# A nanobody against a tautomerase family protein

A lone tyrosine sits among the mostly helical residues of this site on a tautomerase family protein from Bacteroidota. The binder is a 118-residue nanobody with three binding loops, CDR1 to CDR3. Every structure here, and every verdict on binding, comes from computation rather than measurement.

Target sequence: MPILNLKISKELDNQEKGSIISSLTELTHTYLKKKKELMAITLTHIAQNNWFVNSESLETLKQHSFYLDIKVTDGTNSKDEKEAYIKAVFDLFESILDNIHTESYVYIEEVKADAYGYSGKTQEYRFIHSRLPRTN

Starting nanobody: QVQLVETGGGLVQPGGSLKLSCAASGSLSDFLRVGWYRQAPGKQRELVATMVEVISKISEDSVKGRFTISRDNAKNTVYLQMNSLKPEDTAVYYCNAKDLRNTDVQYWGQGTQVTVSS

This is the structural model for those sequences.
């Protein structure tokens, strides 16, 4: 059930998008222990001349950057898991982006289970429902 | 385990071209970052180019526009095409693979010498 929103300054064709989605899915599964089939990922391209760090555009700096926002259910990941994930995601984009800016961010938002959901149900509902005795 | 073997180095005149090959003895997974490093005499090893699946990056400004990294998964081989070679490109070139799923796992080849001189 993680929600991933990626902003990236590099223009990507469809094959490159597929590569990044596959890598993010694998890293989120490996380091945060989330199921691959339950991840939602969006991509947004932000041109270098519209992306500013310390009041300078990435175009002027001749650099690239990314910003990953990931939402997970609160209490489902340890500090060590989050630290390893943050490192692994930065290492991925360092391998992909020319002159990556060191202020490229991974933001892990831990959301209360009653504060988000999909298909009209909260994550709290899904947690409680999975623990109820089956009648069939 | 992956074993890497570089070939294609040699002596070449300035302005010439070489294509380095890195044959892998094991499968190159989509989650291995593959790359080329070089080390000139008396200098630190430096990253030249990387590739993650289909996404390539040239890391050294001095070789942008002249060097290209590619891979052929059917042959388990990574390539470095080097054009417009300069004496400053003289180095031992190393193939490398790093596992994105376990950052402590890396594989190195033994290197191939590239010498650019008249």
């Amino acid at each position: 059930m993680p929600i991933l929103n990626l902003k990236i300054s590099k223009e990507l064709d469809n094959q490159e998008k597929g590569s990044i989605i596959s890598s993010l899915t694998e890293l989120t599964h490996t380091y945060l222990k989330k199921k691959k089939e339950l991840m939602a990922i969006t991509l947004t391209h932000i041109a270098q001349n519209n992306w500013f760090v310390n009041s300078e555009s990435l175009e002027t700096l001749k650099q690239h950057s990314f910003y990953l926002d990931i939402k997970v259910t609160d209490g489902t990941n340890s500090k060590d898991e989050k630290e390893a994930y943050i490192k692994a995601v930065f290492d991925l984009f360092e391998s992909i982006l020319d002159n990556i800016h060191t202020e490229s961010y991974v933001y892990i938002e831990e959301v209360k289970a009653d504060a988000y959901g999909y298909s009209g149900k909260t994550q709290e509902y899904r947690f409680i429902h999975s623990r109820l005795p089956r009648t069939n | 385990q992956v074993q890497l073997v570089e070939t294609g180095g040699g002596l070449v005149q300035p302005g010439g071209s070489l294509k380095l090959s890195c044959a892998a003895s094991g499968s190159l997974s989509d989650f291995l970052r593959v790359g080329w490093y070089r080390q000139a005499p008396g200098k630190q090893r430096e990253l030249v180019a990387t590739m993650v699946e289909v996404i390539s990056k040239i890391s050294e400004d001095s070789v942008k526009g002249r060097f290209t990294i590619s891979r052929d998964n059917a042959k388990n081989t990574v390539y470095l095409q080097m054009n417009s070679l300069k004496p400053e490109d003289t180095a031992v070139y190393y193939c490398n693979a790093k596992d994105l799923r376990n950052t402590d796992v890396q594989y190195w080849g033994q290197g191939t010498q590239v010498t650019v001189s008249s």

Numbering runs sequentially along each chain, not by an antibody scheme. All mutations are in the binder, and each variant is built on the running best.

## The CDR3 and CDR2 contacts

Problem: Could R101Q weaken the interaction with the target?

Solution: Unlikely; it is predicted to strengthen it greatly, and becomes the running best. In CDR3, Arg101 rests against target Glu26 and hydrogen-bonds through its backbone to target Tyr31. Glutamine keeps only the backbone bond, while binder Leu32 gains contact with target Asp91 and Leu92. The shorter side chain may let CDR1 settle closer.

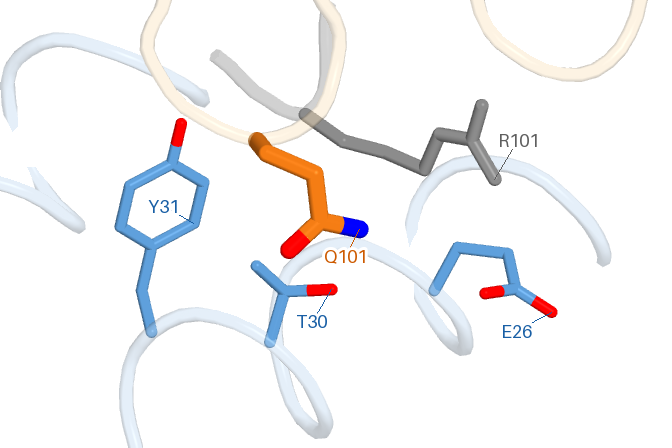
R101Q near target Glu26, Thr30 and Tyr31, with the old side chain grey, the new one orange and target residues blue. Here and below, any dashes link polar atoms that lie close in one sampled model; the description keeps to bonds found in a majority of the models.

Problem: Which binds more strongly, the E53A variant or the running best?

Solution: The running best, by a wide predicted margin. Glu53 in CDR2 hydrogen-bonds to target Ser19 and Ser22, which alanine's methyl group cannot do, and the variant has no reliable pose. Those bonds may matter in this particular background.

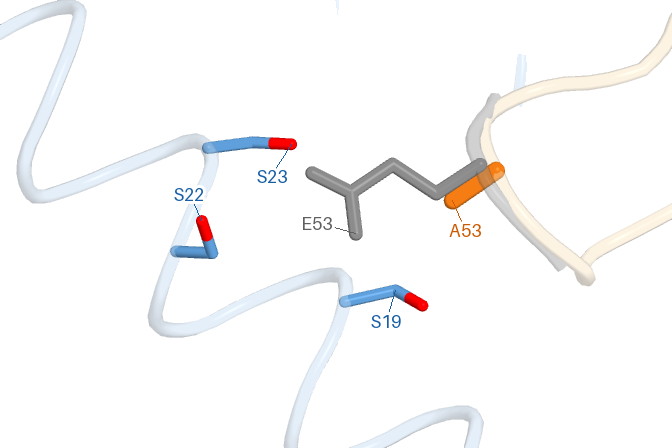
E53A near target Ser19, Ser22 and Ser23.

Problem: How does K57L affect recognition of the target?

Solution: Predicted recognition suffers badly. Lys57 in CDR2 lies along target Ser95, Leu97 and Asp98, hydrogen-bonding to the backbone of target Glu94 and Leu97. Leucine lacks that donor, a possible cost here, although no dependable pose is available to check.

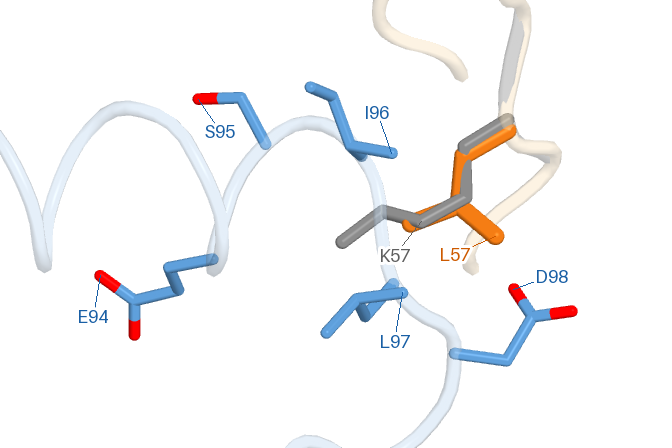
K57L laid onto the earlier design's pose, near target Glu94 to Asp98.

Problem: Do E53G, K57L and D99A together favour binding or disfavour it?

Solution: They are predicted to favour it, and all three are carried forward. Gly53 only grazes target Ser19, and Leu57 trades lysine's hydrogen bonds for packing on target Ile96 and Asp98. Binder position 99 has no steady contact before or after. Framework Lys64 gains a salt bridge to target Asp98, and binder Leu100 reaches target Glu26. No single mutation can take the credit, but the effect of K57L evidently depends on its company.

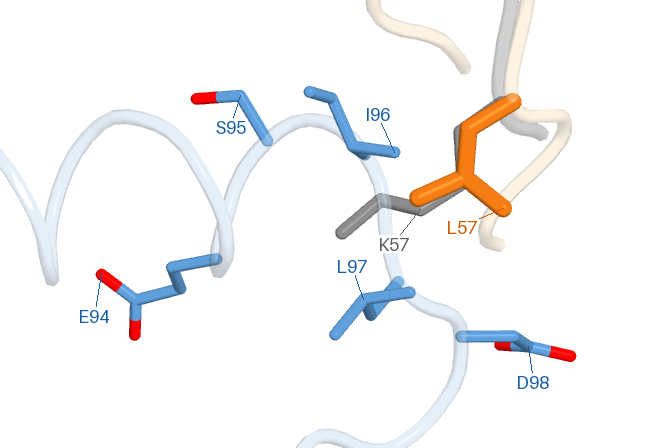
K57L near target Glu94 to Asp98.

## Along the target's helices

Problem: Is binding lost with L100M?

Solution: No, it is predicted to be preserved, and the running best stays. Both CDR3 residues pack on target Glu26 and Leu27 and bond through their backbone to target Tyr31. Methionine, similarly sized and nonpolar, seems to do the same job.

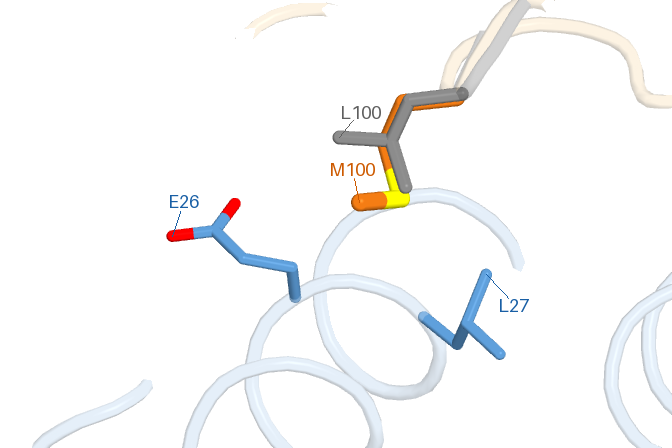
L100M near target Glu26 and Leu27.

Problem: Could V52F weaken the interaction?

Solution: Yes, it is expected to weaken it greatly. Val52 in CDR2 sits against target Leu92 and Ile96. Phenylalanine also reaches target Ser19, Ile20 and Ser23, but binder Ile55 loses its contact with Ser19, and binder Thr103 its backbone bond to target Tyr31. The ring probably crowds a space suited to valine.

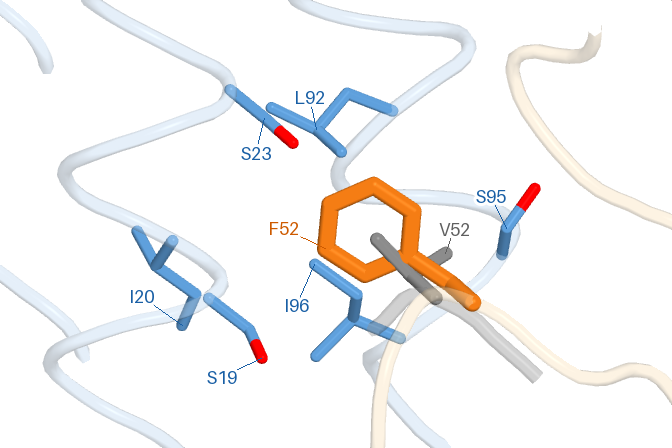
V52F near target Ser19, Ile20, Ser23, Leu92 and Ile96.

Problem: Rank the variant with G53N, L57R and Q101R against the running best.

Solution: The running best is predicted to bind more strongly. Asn53 hydrogen-bonds to target Ser19 and Ser23, Arg57 bonds to the backbone of target Ser95 and pairs with target Asp98, and Arg101 adds packing on target Thr30. However, binder Val54 loses target Glu16 and its backbone bond to Ser19, while binder Val52 gains such a bond. Binder Lys64 also loses Asp98. The new polar contacts may largely displace existing ones.

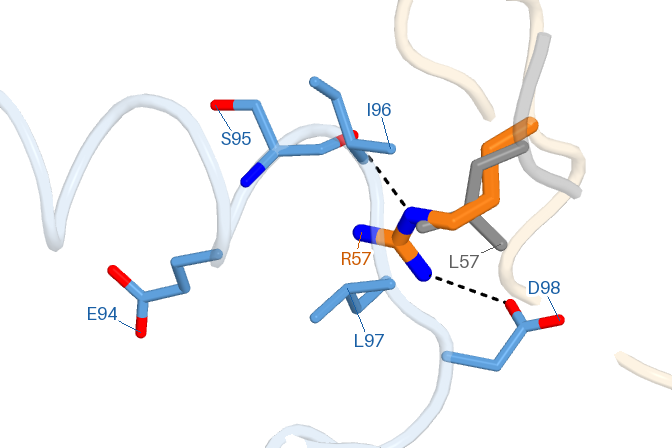
L57R near target Glu94 to Asp98.

Problem: What does L32G do to recognition?

Solution: Modelled recognition falls sharply, with no trustworthy pose. Leu32 in CDR1 packs against target Leu27, Asp91 and Leu92. Glycine probably leaves a gap between the two target leucines and may loosen the loop.

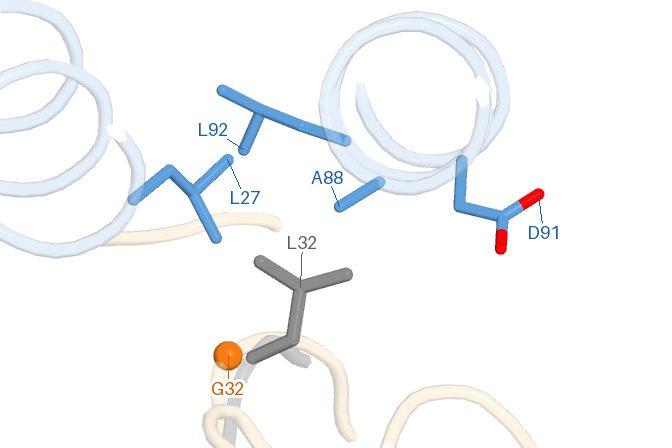
L32G laid onto the earlier design's pose, near target Leu27, Ala88, Asp91 and Leu92.

Problem: Does G53S favour binding or disfavour it?

Solution: Neither, according to the prediction, so glycine stays. Serine turns a glancing contact with target Ser19 into a hydrogen bond, but binder Val54 loses its own backbone bond to Ser19 and its packing on target Glu16. The gain and losses appear to cancel.

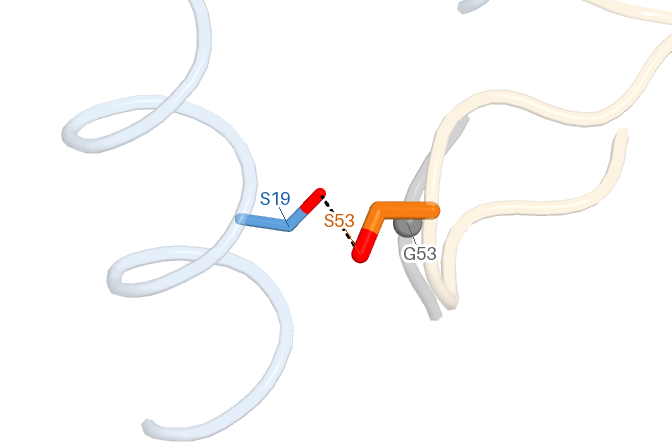
G53S near target Ser19.

Problem: Is binding lost with V54K, I55V and L57K?

Solution: Yes, predicted binding declines. In CDR2, Lys54 keeps target Gln15 and the backbone bond to target Ser19 but loses target Glu16. The shorter Val55 retains target Glu16, Ile20 and Ile96 but no longer packs on Ser19. Lys57 restores bonds to the backbone of target Glu94 and Leu97, perhaps too little to offset the thinner packing.

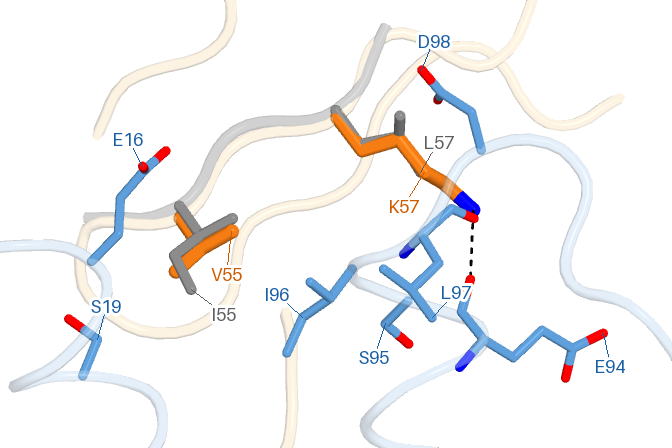
L57K and I55V near target Glu16, Ser19 and Glu94 to Asp98.

## Across the three loops

Problem: Could Q106N weaken the interaction?

Solution: Unlikely; it is predicted to strengthen it, and joins the running best. Neither residue at this CDR3 position touches the target steadily. Binder Leu100 gains packing on target Thr30, while binder Lys98 loses a salt bridge to target Asp91. These contacts do not clearly explain the gain, which may come from loop shape.

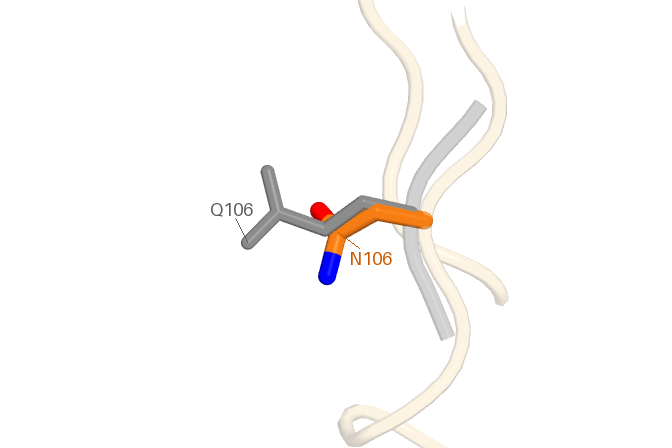
Q106N, with no target residue close enough to be drawn.

Problem: Which binds more strongly, the R33F variant or the running best?

Solution: The running best is predicted to be much stronger. Arg33 in CDR1 lies against target Ser95, whereas phenylalanine merely brushes target Asp91. Binder Thr50, Val54 and Leu100 also lose packing on target Ser95, Glu16 and Glu26, respectively. A rigid ring seems a poor substitute for a flexible, polar side chain here.

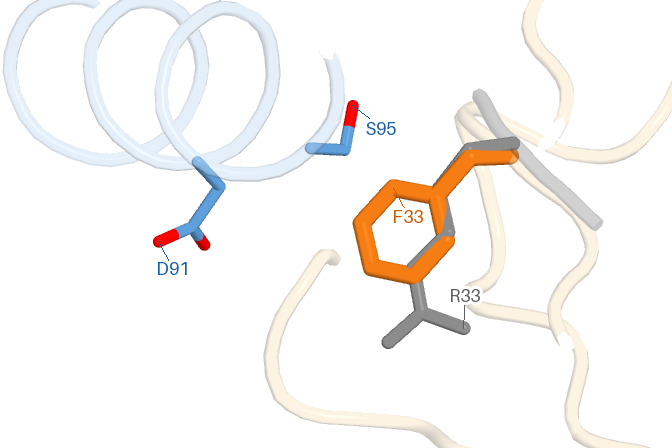
R33F near target Asp91 and Ser95.

Problem: How do L32P, N102Y and T103N affect recognition?

Solution: Predicted recognition suffers severely, and no convincing pose emerges. Besides replacing binder Leu32, the variant alters two CDR3 residues whose backbones bond to target Tyr31. One of them, Thr103, also packs on target Ala88 and Asp91 and hydrogen-bonds to the latter. Proline could distort CDR1, but the three effects cannot be separated.

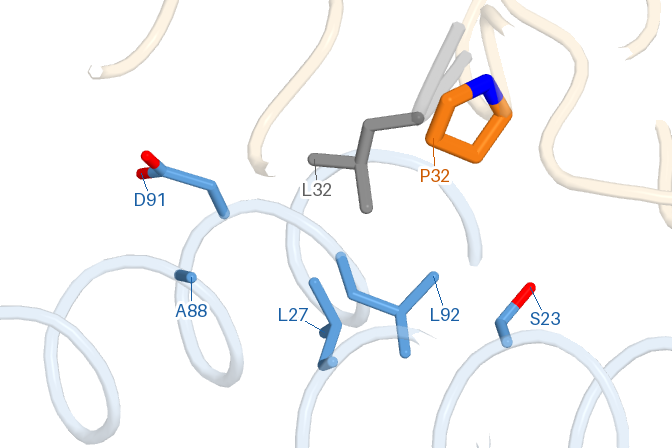
L32P laid onto the earlier design's pose, near target Ser23, Leu27, Ala88, Asp91 and Leu92.

Problem: Do T50I, V54N and I55H favour binding or disfavour it?

Solution: They strongly disfavour it in the prediction, leaving the pose uncertain. In CDR2, Thr50 hydrogen-bonds to the backbone of target Ser95, Val54 packs on target Gln15 and Glu16, and Ile55 reaches target Ile20 and Ile96. Removing the hydroxyl and making both nonpolar residues polar could each contribute.

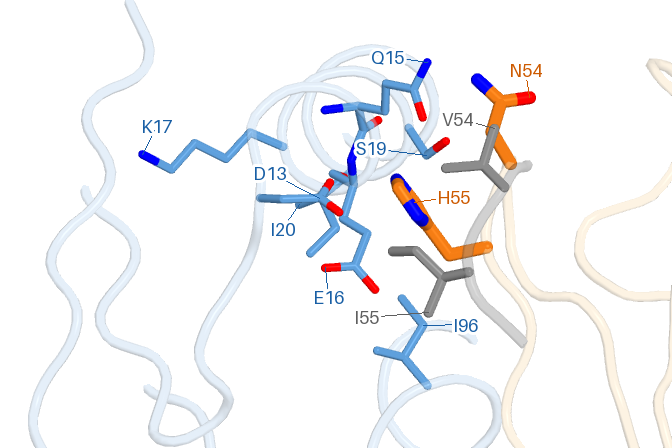
I55H and V54N laid onto the earlier design's pose, near target Gln15, Glu16, Ser19, Ile20 and Ile96.

Problem: Is binding lost with R33F, T50S and L57I?

Solution: Yes, computed binding drops steeply, without a reliable pose. Binder Arg33 and Thr50 both meet target Ser95, and binder Leu57 covers target Ile96 to Asp98. R33F is already costly alone and may suffice to explain this, so the two conservative mutations cannot be judged.

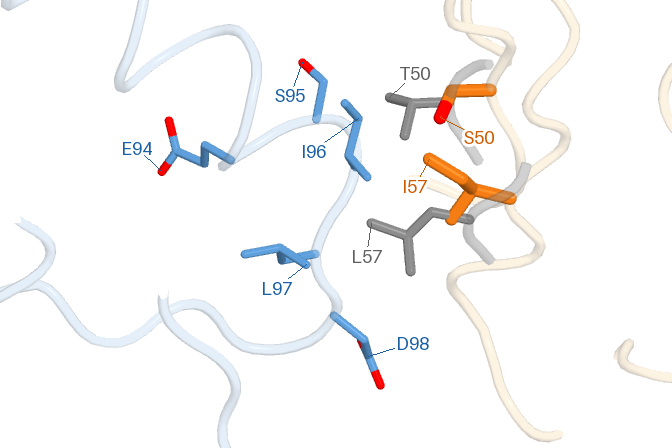
L57I and T50S near target Glu94 to Asp98.

Problem: Could L100Q, Q101S and N102I weaken the interaction?

Solution: Yes, they are expected to weaken it greatly, and the pose is unresolved. All three original CDR3 residues bond through their backbone to target Tyr31, and Leu100 also packs on target Glu26 and Thr30. Side chains can influence backbone shape, so together the mutations may disturb that arrangement.

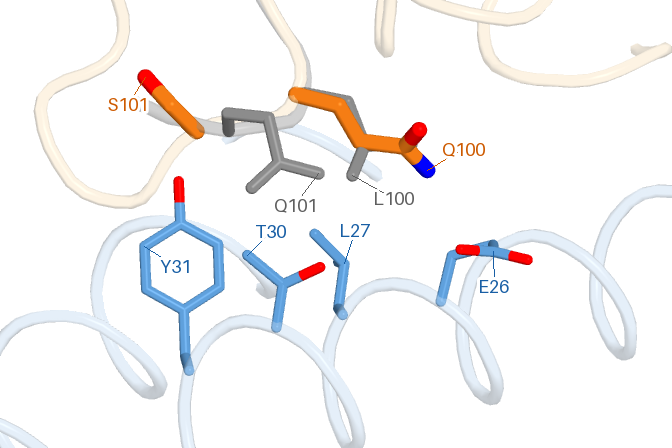
L100Q and Q101S laid onto the earlier design's pose, near target Glu26, Leu27, Thr30 and Tyr31.

## What this target wants

The overall best carries E53G, K57L, D99A, R101Q and Q106N. It has a confidently modelled interface and is predicted to bind far better than the start.

Final nanobody: QVQLVETGGGLVQPGGSLKLSCAASGSLSDFLRVGWYRQAPGKQRELVATMVGVISLISEDSVKGRFTISRDNAKNTVYLQMNSLKPEDTAVYYCNAKALQNTDVNYWGQGTQVTVSS

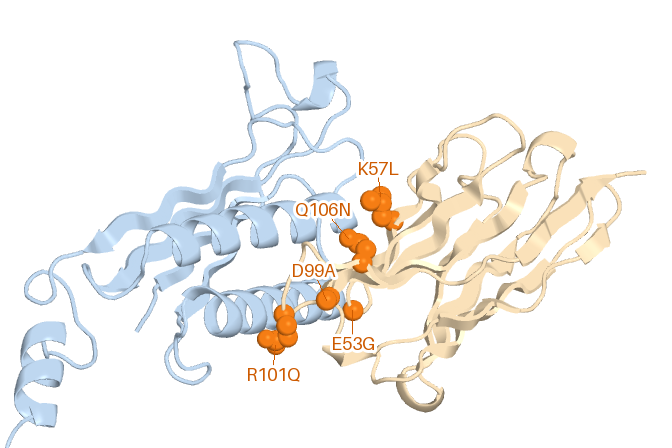
The whole final complex, with the target pale blue, the binder pale orange and side chains that differ from the start as orange spheres.

The predictions favour a CDR3 whose backbone at positions 100 to 103 hydrogen-bonds to target Tyr31, with leucine or methionine at 100, glutamine rather than arginine at 101, and asparagine at 106 behind the contacts. They also favour nonpolar packing: binder Leu32 against target Leu27 and Leu92, a compact Val52 against target Leu92 and Ile96, and binder Val54 and Ile55 along the target helix from Gln15 to Ile20. Glycine or serine suits binder position 53 in the background carrying Leu57 and Ala99.

Around this core, the favoured design keeps binder Arg33 and Thr50 at target Ser95, with salt bridges from binder Lys64 to target Asp98 and from binder Asp104 to target Lys87. The predictions argue against phenylalanine at binder positions 33 or 52, removing the side chain at 32, and adding polar contacts that displace existing ones. Positions 53 and 57 are best judged together with the rest of the design.